# Mutating a nanobody against a Sphingobacteriaceae response regulator

The target is a response regulator transcription factor from Sphingobacteriaceae.

Target sequence: MGNFERIKIAIIEDNPIVRSVLKVLLSSYSNIIFEIVLELESLIDFDRLDTSKYQSPDIILLDIRMPEISGLDGIPMLYKSFPDSLIIMITDVEDKDVVMKCIQAGAKGYLSKGFDQQELINGITSVAHGGSFISPAIARKVFDHIRNRNNMIDELTRRQQEIVEGIVEGLSYKLIGYKFGISIDTVREHIKNIYKKLNINSKGELVALLKF

Starting nanobody, numbered sequentially: DVQLVESGGGLVQAGGSLRVSCAASGRTSSISMMGWFRQAPGKEREFVAAILGPRSVTYYADSVKGRFTISRDSAKNTVYLQMNSLKPEDTAVYYCAATLRLNLDRLFEPEGFDYWGQGTQVTVSS

Predicted starting complex, target first:
Amino acid sequence: MGNFERIKIAIIEDNPIVRSVLKVLLSSYSNIIFEIVLELESLIDFDRLDTSKYQSPDIILLDIRMPEISGLDGIPMLYKSFPDSLIIMITDVEDKDVVMKCIQAGAKGYLSKGFDQQELINGITSVAHGGSFISPAIARKVFDHIRNRNNMIDELTRRQQEIVEGIVEGLSYKLIGYKFGISIDTVREHIKNIYKKLNINSKGELVALLKF
Amino acid sequence: DVQLVESGGGLVQAGGSLRVSCAASGRTSSISMMGWFRQAPGKEREFVAAILGPRSVTYYADSVKGRFTISRDSAKNTVYLQMNSLKPEDTAVYYCAATLRLNLDRLFEPEGFDYWGQGTQVTVSS
């Protein structure tokens, strides 16, 4: 019976008391060995780190609310250095746009701020074994976002929907103009109005909206 | 549900010691954290000390570090606060608190605890 599962953990969280509590919860669990291989209080500290000197974590526990560089902005930084690591957000963020951006950036799990030890352990193990864990309140935000996206698209004019379809198909603005018999400047004007109606700022945001 | 009953308060001279106790009953096996708060007249309830998880890891407010010790007797479902080197500013009603679920953004805040005792008065005379 000596074969305990081993999971390497990084914790990135600016509050030292929260880091201490997370370590206590992980070390108190007897069926899995959680090894803390990296502990940081900021993503500025991460940016200065020589990551080649550290074991690659299996799981990164990442706070969103941190000074200077948010956890959301940190997701691509972490994947650049640890491309095989799985990021779990630990957050009280209720803003569905922020939640969706974290998911789109590659986060594999979310824990809401209220949990017990077993929920933390289940979240980590589910993600480590190829699944995902999303706290029910966060999961509801994801479902509501998908519904609201569909409602917003239904409010576009027929011409606006045709232009959106062209963008999703990968057509250049010039090709969209040729397809519909309008100038590239007219296409850009339609796209500006589409972005305003959908409350987005870029082509990347439009594609991301429609991907979900 | 969890019920908490404090005892052991009283009057003590400055520099003295006092131990307060909190007996828990009900769903005590589900408690993730227990702690002590205090409230002086006209002030907000403030964190004093907490004890976390089965390994009994302890946390203290800066104002009481080195003077106060929180401990637990799991067999009796009782948490203690040993208060040494007491000062007049330690005068307050001391409340026991417990929670079944941790709130990482409100650790050691009153809002992070679901269950409260009635409080016990500690008075430190100069």

Nothing here is measured in a lab: every structure and outcome is a computed prediction.

## Design 1

Does the nanobody match its starting affinity with serine in place of Arg55, alanine in place of Leu102 and histidine in place of Asp105? Arg55 rests on target Ser28, and Asp105 on target Asp92. Leu102 contacts target Leu25 and shares a backbone hydrogen bond with target Phe115.

Result: No, predicted binding falls far short. No reliable pose emerges, though losing leucine's hydrophobic bulk may contribute.

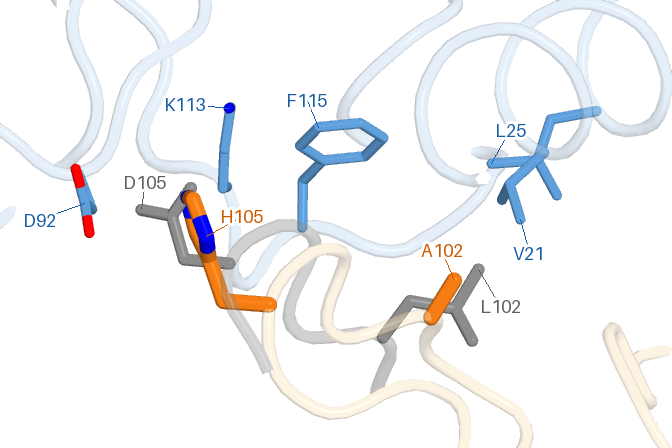
Histidine in place of Asp105 and alanine in place of Leu102 near target Leu25, Asp92 and Phe115, with old side chains gray, new ones orange and target residues blue. Each close-up shows one of several predicted models, with close polar atoms joined by dashes; the text goes by what most predictions agree on, which may be fewer bonds.

## Design 2

Would binding stay the same with threonine in place of Ser32 and asparagine in place of Tyr59? Ser32 grazes target Asp116. Tyr59 lies against target Ser20 and Val21, hydrogen-bonding to the serine.

Result: No, it is predicted to drop sharply. The pose is uncertain, but asparagine plausibly cannot cover the helix as tyrosine's ring does.

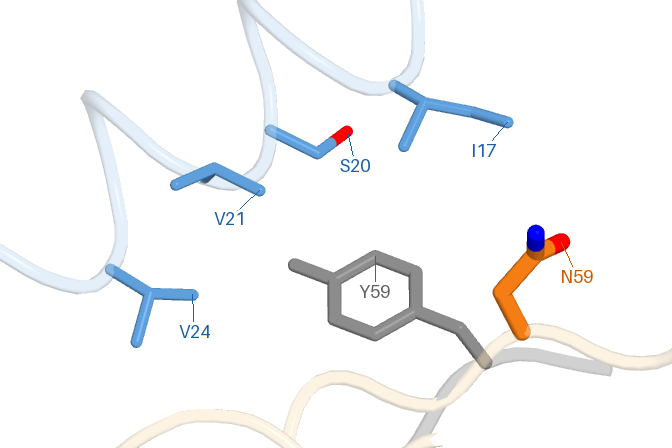
Asparagine in place of Tyr59, near target Ser20 and Val21.

## Design 3

Do glutamine in place of Ser32 and lysine in place of Arg55 compromise binding? The old residues brush target Asp116 and rest on target Ser28, respectively.

Result: No, predicted binding improves, making this the incumbent, or best design so far. Gln32 reaches target Asp116 and hydrogen-bonds to the backbone of target Gln117. Lys55 keeps the Ser28 contact and bonds to target Ser27's backbone. Either new bond could help.

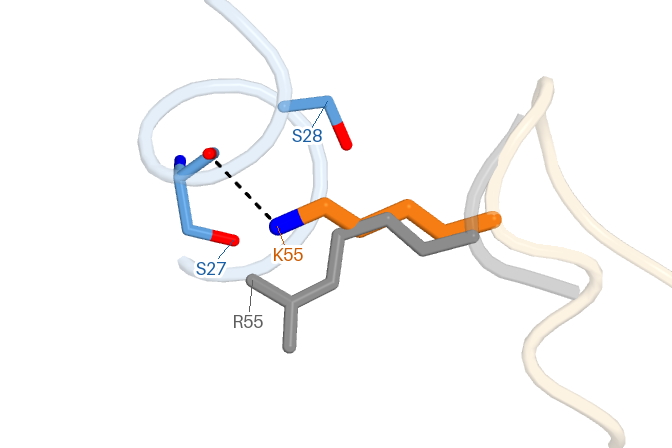
Lysine in place of Arg55, near target Ser27 and Ser28.

## Design 4

Are glycine in place of Lys55, lysine in place of Asp105 and glycine in place of Arg106 beneficial? Lys55 touches target Ser27 and Ser28, while Arg106 has no steady partner. Asp105 hydrogen-bonds to target Asp92's backbone but sits near the negative charges of both that residue and target Asp63.

Result: Yes, modelled binding improves, and all three join the incumbent. Lys105 forms a salt bridge with target Asp63, the glycines contribute little direct contact, and binder Pro54 reaches target Gln117. Charge pairing is a tempting explanation, but the gain could equally come from altered loop shapes.

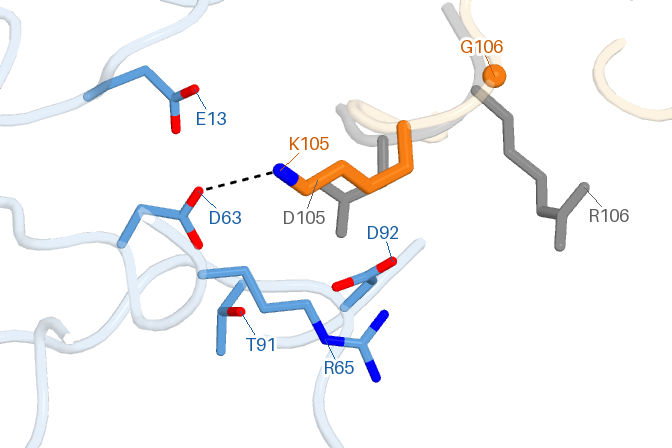
Lysine in place of Asp105 and glycine in place of Arg106, near target Asp63 and Asp92.

## Design 5

Is a variant with valine in place of Gly53 and proline in place of Thr58 worth pursuing? Neither CDR2 residue touches the target consistently.

Result: Yes, it is predicted to bind better and becomes the incumbent. The new residues make no steady contact either, but binder Leu52 now reaches target Leu25. Valine and proline both restrict backbone motion, so they may hold CDR2 in a useful shape.

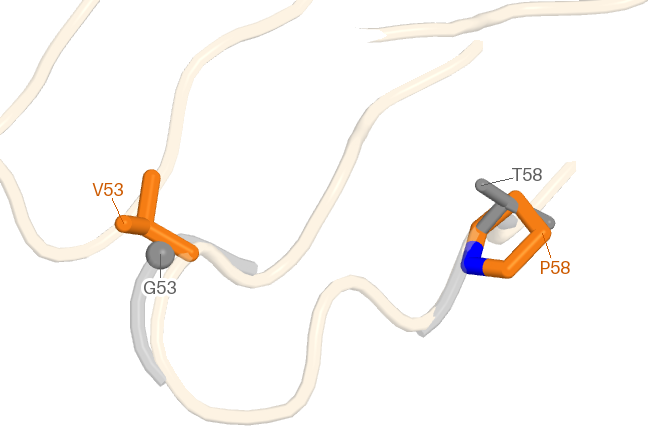
Valine in place of Gly53 and proline in place of Thr58, with no target residue close enough to draw.

## Design 6

Do leucine in place of Gly55 and lysine in place of Arg101 damage binding? Gly55 skims target Val24 and Ser28. Arg101 lies along target Gly114 and Phe115, hydrogen-bonds to the Gly114 backbone and forms a salt bridge with target Glu119.

Result: They do; predicted binding suffers. Lys101 keeps the salt bridge but loses the hydrogen bond. Leu55 settles onto target Val24 and Ser28, yet binder Leu52 and Pro54 lose target Leu25 and Gln117, respectively. The missing bond or a displaced CDR2 could be responsible.

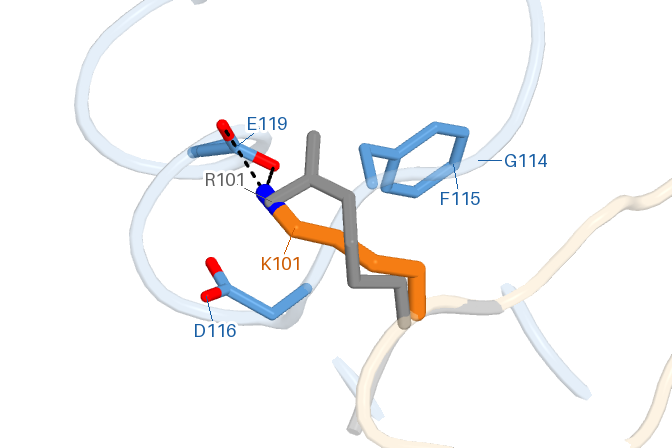
Lysine in place of Arg101, near target Gly114, Phe115 and Glu119.

## Design 7

Does a variant with leucine in place of Arg101 and arginine in place of Leu102 at least equal the incumbent? Arg101 engages target Gly114, Phe115 and Glu119, and Leu102 meets target Leu25 and Phe115.

Result: No, it falls far short in the prediction, with no dependable pose. The swap probably removes the partner of target Glu119 while pushing a charge toward hydrophobic surface.

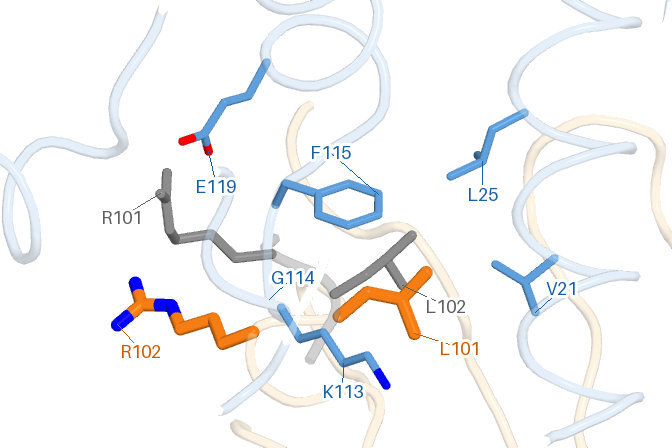
Leucine in place of Arg101 and arginine in place of Leu102, near target Leu25, Phe115 and Glu119.

## Design 8

Would binding be unchanged with isoleucine in place of Leu52, histidine in place of Tyr59 and glutamine in place of Arg101? Leu52 covers target Val21, Val24 and Leu25. Tyr59 contacts target Ile17, Ser20 and Val21, and Arg101 bridges to target Glu119.

Result: No, a large decrease is predicted. Ile52 retains only target Val21, and His59 only target Ile17. Gln101 keeps the hydrogen bond to target Gly114 but, being neutral, loses the salt bridge. These losses likely add up.

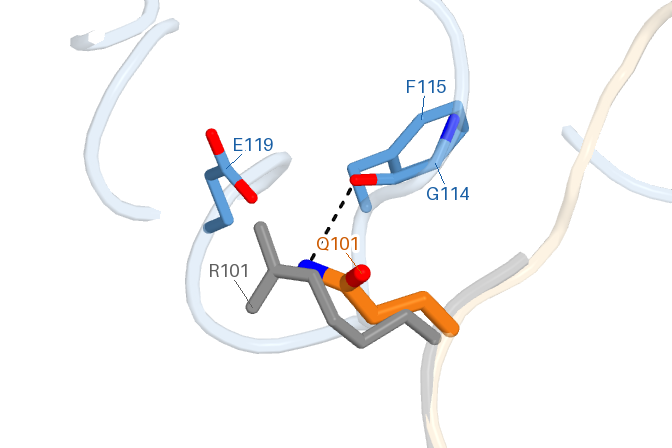
Glutamine in place of Arg101, near target Gly114, Phe115 and Glu119.

## Design 9

Do serine in place of Gln32, lysine in place of Gly55 and tyrosine in place of Gly106 compromise binding? Gln32 engages target Asp116 and Gln117, Gly55 skims the target helix, and Gly106 has no steady contact.

Result: Yes, predicted binding is far weaker. Ser32 loses the bond to target Gln117, and Tyr106 finds no partner. Lys55 bonds to target Ser27, but binder Leu52 and Pro54 both leave target Leu25, and Pro54 also leaves Gln117. As in design 6, a side chain at 55 may shift CDR2, though its effect is not isolated.

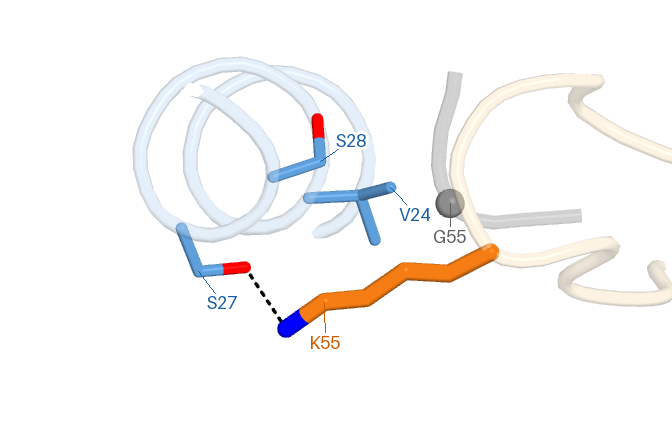
Lysine in place of Gly55, near target Val24, Ser27 and Ser28.

## Design 10

Can histidine in place of Tyr59 and leucine in place of Phe108 be considered beneficial? Both old rings contact target Ile17, and Tyr59 also engages target Ser20 and Val21.

Result: No, they are predicted to be detrimental. Leu108 still meets target Ile17, now joined by binder Leu107. His59 only grazes the helix and loses the hydrogen bond to target Ser20, making it the likelier cause.

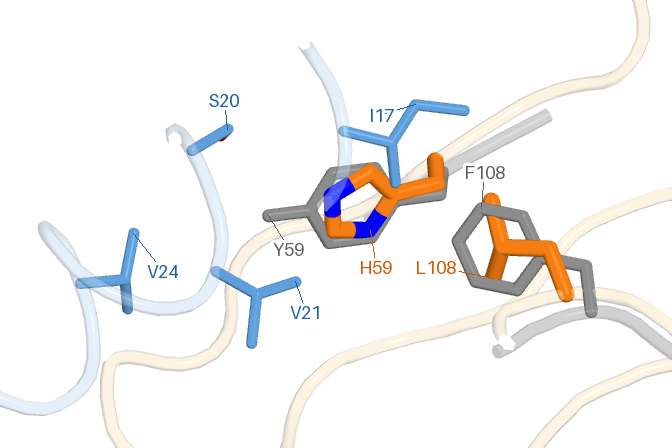
Histidine in place of Tyr59 and leucine in place of Phe108, near target Ile17, Ser20 and Val21.

## Design 11

Are lysine in place of Pro54, tryptophan in place of Tyr59 and histidine in place of Asn103 worth pursuing? Pro54 sits against target Leu25 and Gln117, Tyr59 spans target Ile17, Ser20 and Val21, and Asn103 brushes target Lys113 and Gly114.

Result: No, modelled binding is far worse. Lys54 loses target Leu25, and His103 remains peripheral. Trp59 touches target Ser20 and Val21 but gives up Ile17 and the hydrogen bond, suggesting that a larger ring cannot substitute for tyrosine's shape and hydroxyl.

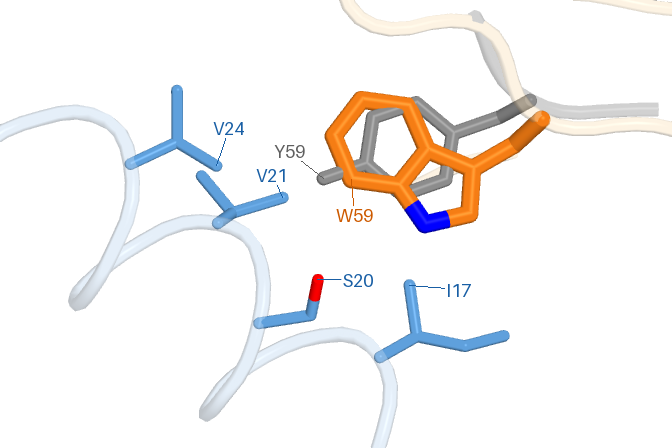
Tryptophan in place of Tyr59, near target Ile17, Ser20 and Val21.

## Design 12

Do asparagine in place of Leu100 and methionine in place of Leu102 harm binding? Leu100 grazes target Asp116, while Leu102 contacts target Leu25 and the Phe115 backbone.

Result: They don't; predicted binding holds about steady, and the incumbent stays. Asn100 is similarly marginal. Met102 preserves both of leucine's interactions and adds target Asp116, so another sizeable hydrophobic side chain seems to serve here.

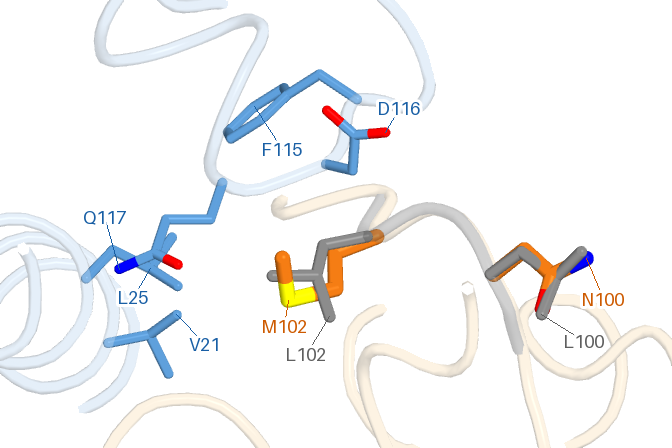
Asparagine in place of Leu100 and methionine in place of Leu102, near target Leu25, Phe115 and Asp116.

## Design 13

Can a variant with threonine in place of Pro54, asparagine in place of Gly55 and tyrosine in place of Lys105 match the incumbent? Pro54 touches target Leu25 and Gln117, and Gly55 skims the helix. Lys105 now contacts only target Asp92, without its earlier salt bridge.

Result: No, predicted binding falls short. Tyr105 nestles among target Glu13, Val18, Asp63 and Ile90 through Asp92, hydrogen-bonding to Glu13 and the Ile90 backbone. However, Thr54 trades proline's contacts for target Val24, Asn55 hardly engages, and binder Leu52 loses target Leu25. The CDR2 losses may outweigh whatever tyrosine adds.

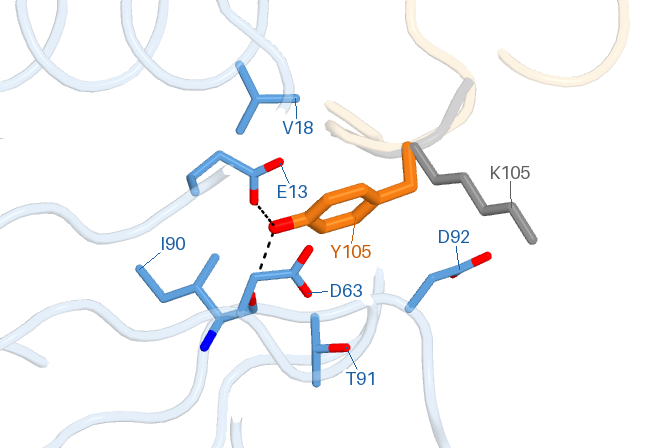
Tyrosine in place of Lys105, near target Glu13, Asp63, Ile90 and Asp92.

## Design 14

Would binding stay the same with alanine in place of Val57 and aspartate in place of Lys105? Val57 rests on target Val24, and Lys105 on target Asp92.

Result: Yes, it is predicted to be about the same, so the incumbent stands. Ala57 still reaches target Val24. Asp105 again puts a negative charge beside target Asp92 without evident cost, which argues against charge reversal explaining design 4.

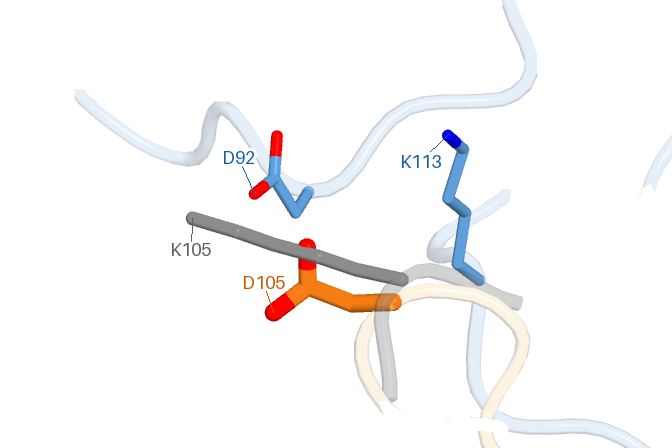
Aspartate in place of Lys105, near target Asp92 and Lys113.

## Design 15

Do phenylalanine in place of Leu102 and aspartate in place of Lys105 compromise binding? Leu102 engages target Leu25 and Phe115, while Lys105 touches target Asp92.

Result: No, predicted binding roughly matches the incumbent, which is retained. Phe102 keeps leucine's contacts and adds target Val21 and a backbone bond to target Gly114. Asp105, still beside target Asp92, forms a salt bridge with target Lys113. Binder Tyr59 lies closer against target Ser20, but binder Leu52 and Leu104 lose target Leu25 and Leu22, respectively. Gains and losses may cancel.

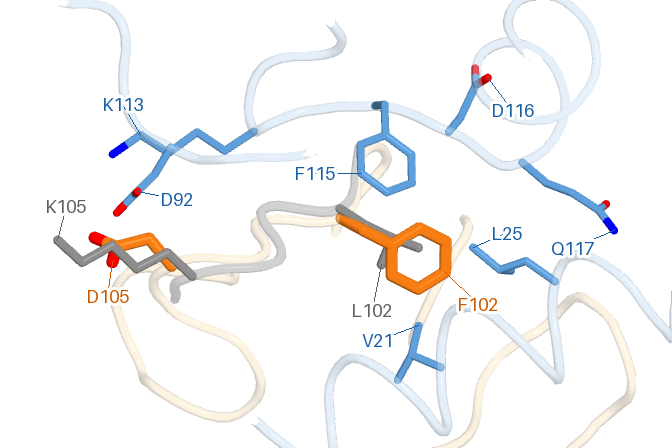
Phenylalanine in place of Leu102 and aspartate in place of Lys105, near target Val21, Leu25, Asp92 and Lys113.

## What this target wants

The best overall is design 5, with a confidently modelled interface and far better predicted binding than the start. It carries Gln32, Val53, Gly55, Pro58, Lys105 and Gly106.

Final sequence: DVQLVESGGGLVQAGGSLRVSCAASGRTSSIQMMGWFRQAPGKEREFVAAILVPGSVPYYADSVKGRFTISRDSAKNTVYLQMNSLKPEDTAVYYCAATLRLNLKGLFEPEGFDYWGQGTQVTVSS

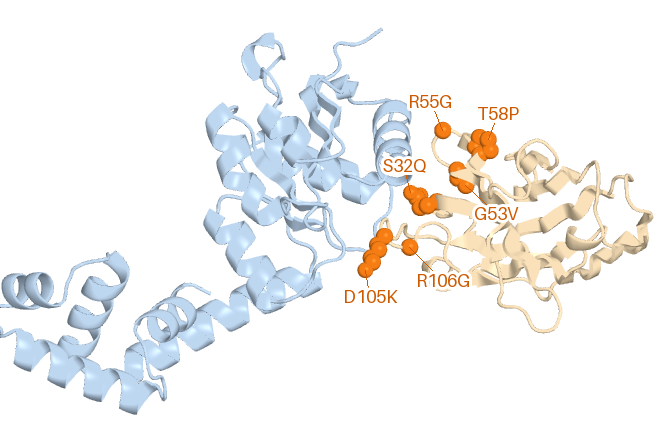
The final complex, with the target pale blue, the binder pale orange and side chains that differ from the start as orange spheres.

The predictions favor hydrophobic cover for the target helix from Ile17 to Leu25, supplied by binder Leu52, Pro54, Val57, Leu102, Leu104, Leu107 and Phe108. Position 102 appears to need nonpolar bulk: methionine and phenylalanine are tolerated, whereas alanine and arginine occur in designs with large predicted losses.

They also favor three polar anchors on the binder: Tyr59 for target Ser20, Arg101 for target Gly114 and Glu119, and Gln32 for the target Gln117 backbone. Every design replacing one of these fares worse, though always with other mutations present. Positions 57, 100 and 105 look more forgiving, with either charge accepted at 105.

Finally, the predictions favor keeping Val53, Pro54, Gly55 and Pro58 together in CDR2. Avoid buying new contacts at the expense of that loop's hold on target Leu25 and Gln117, because extra contacts alone do not reliably improve predicted binding.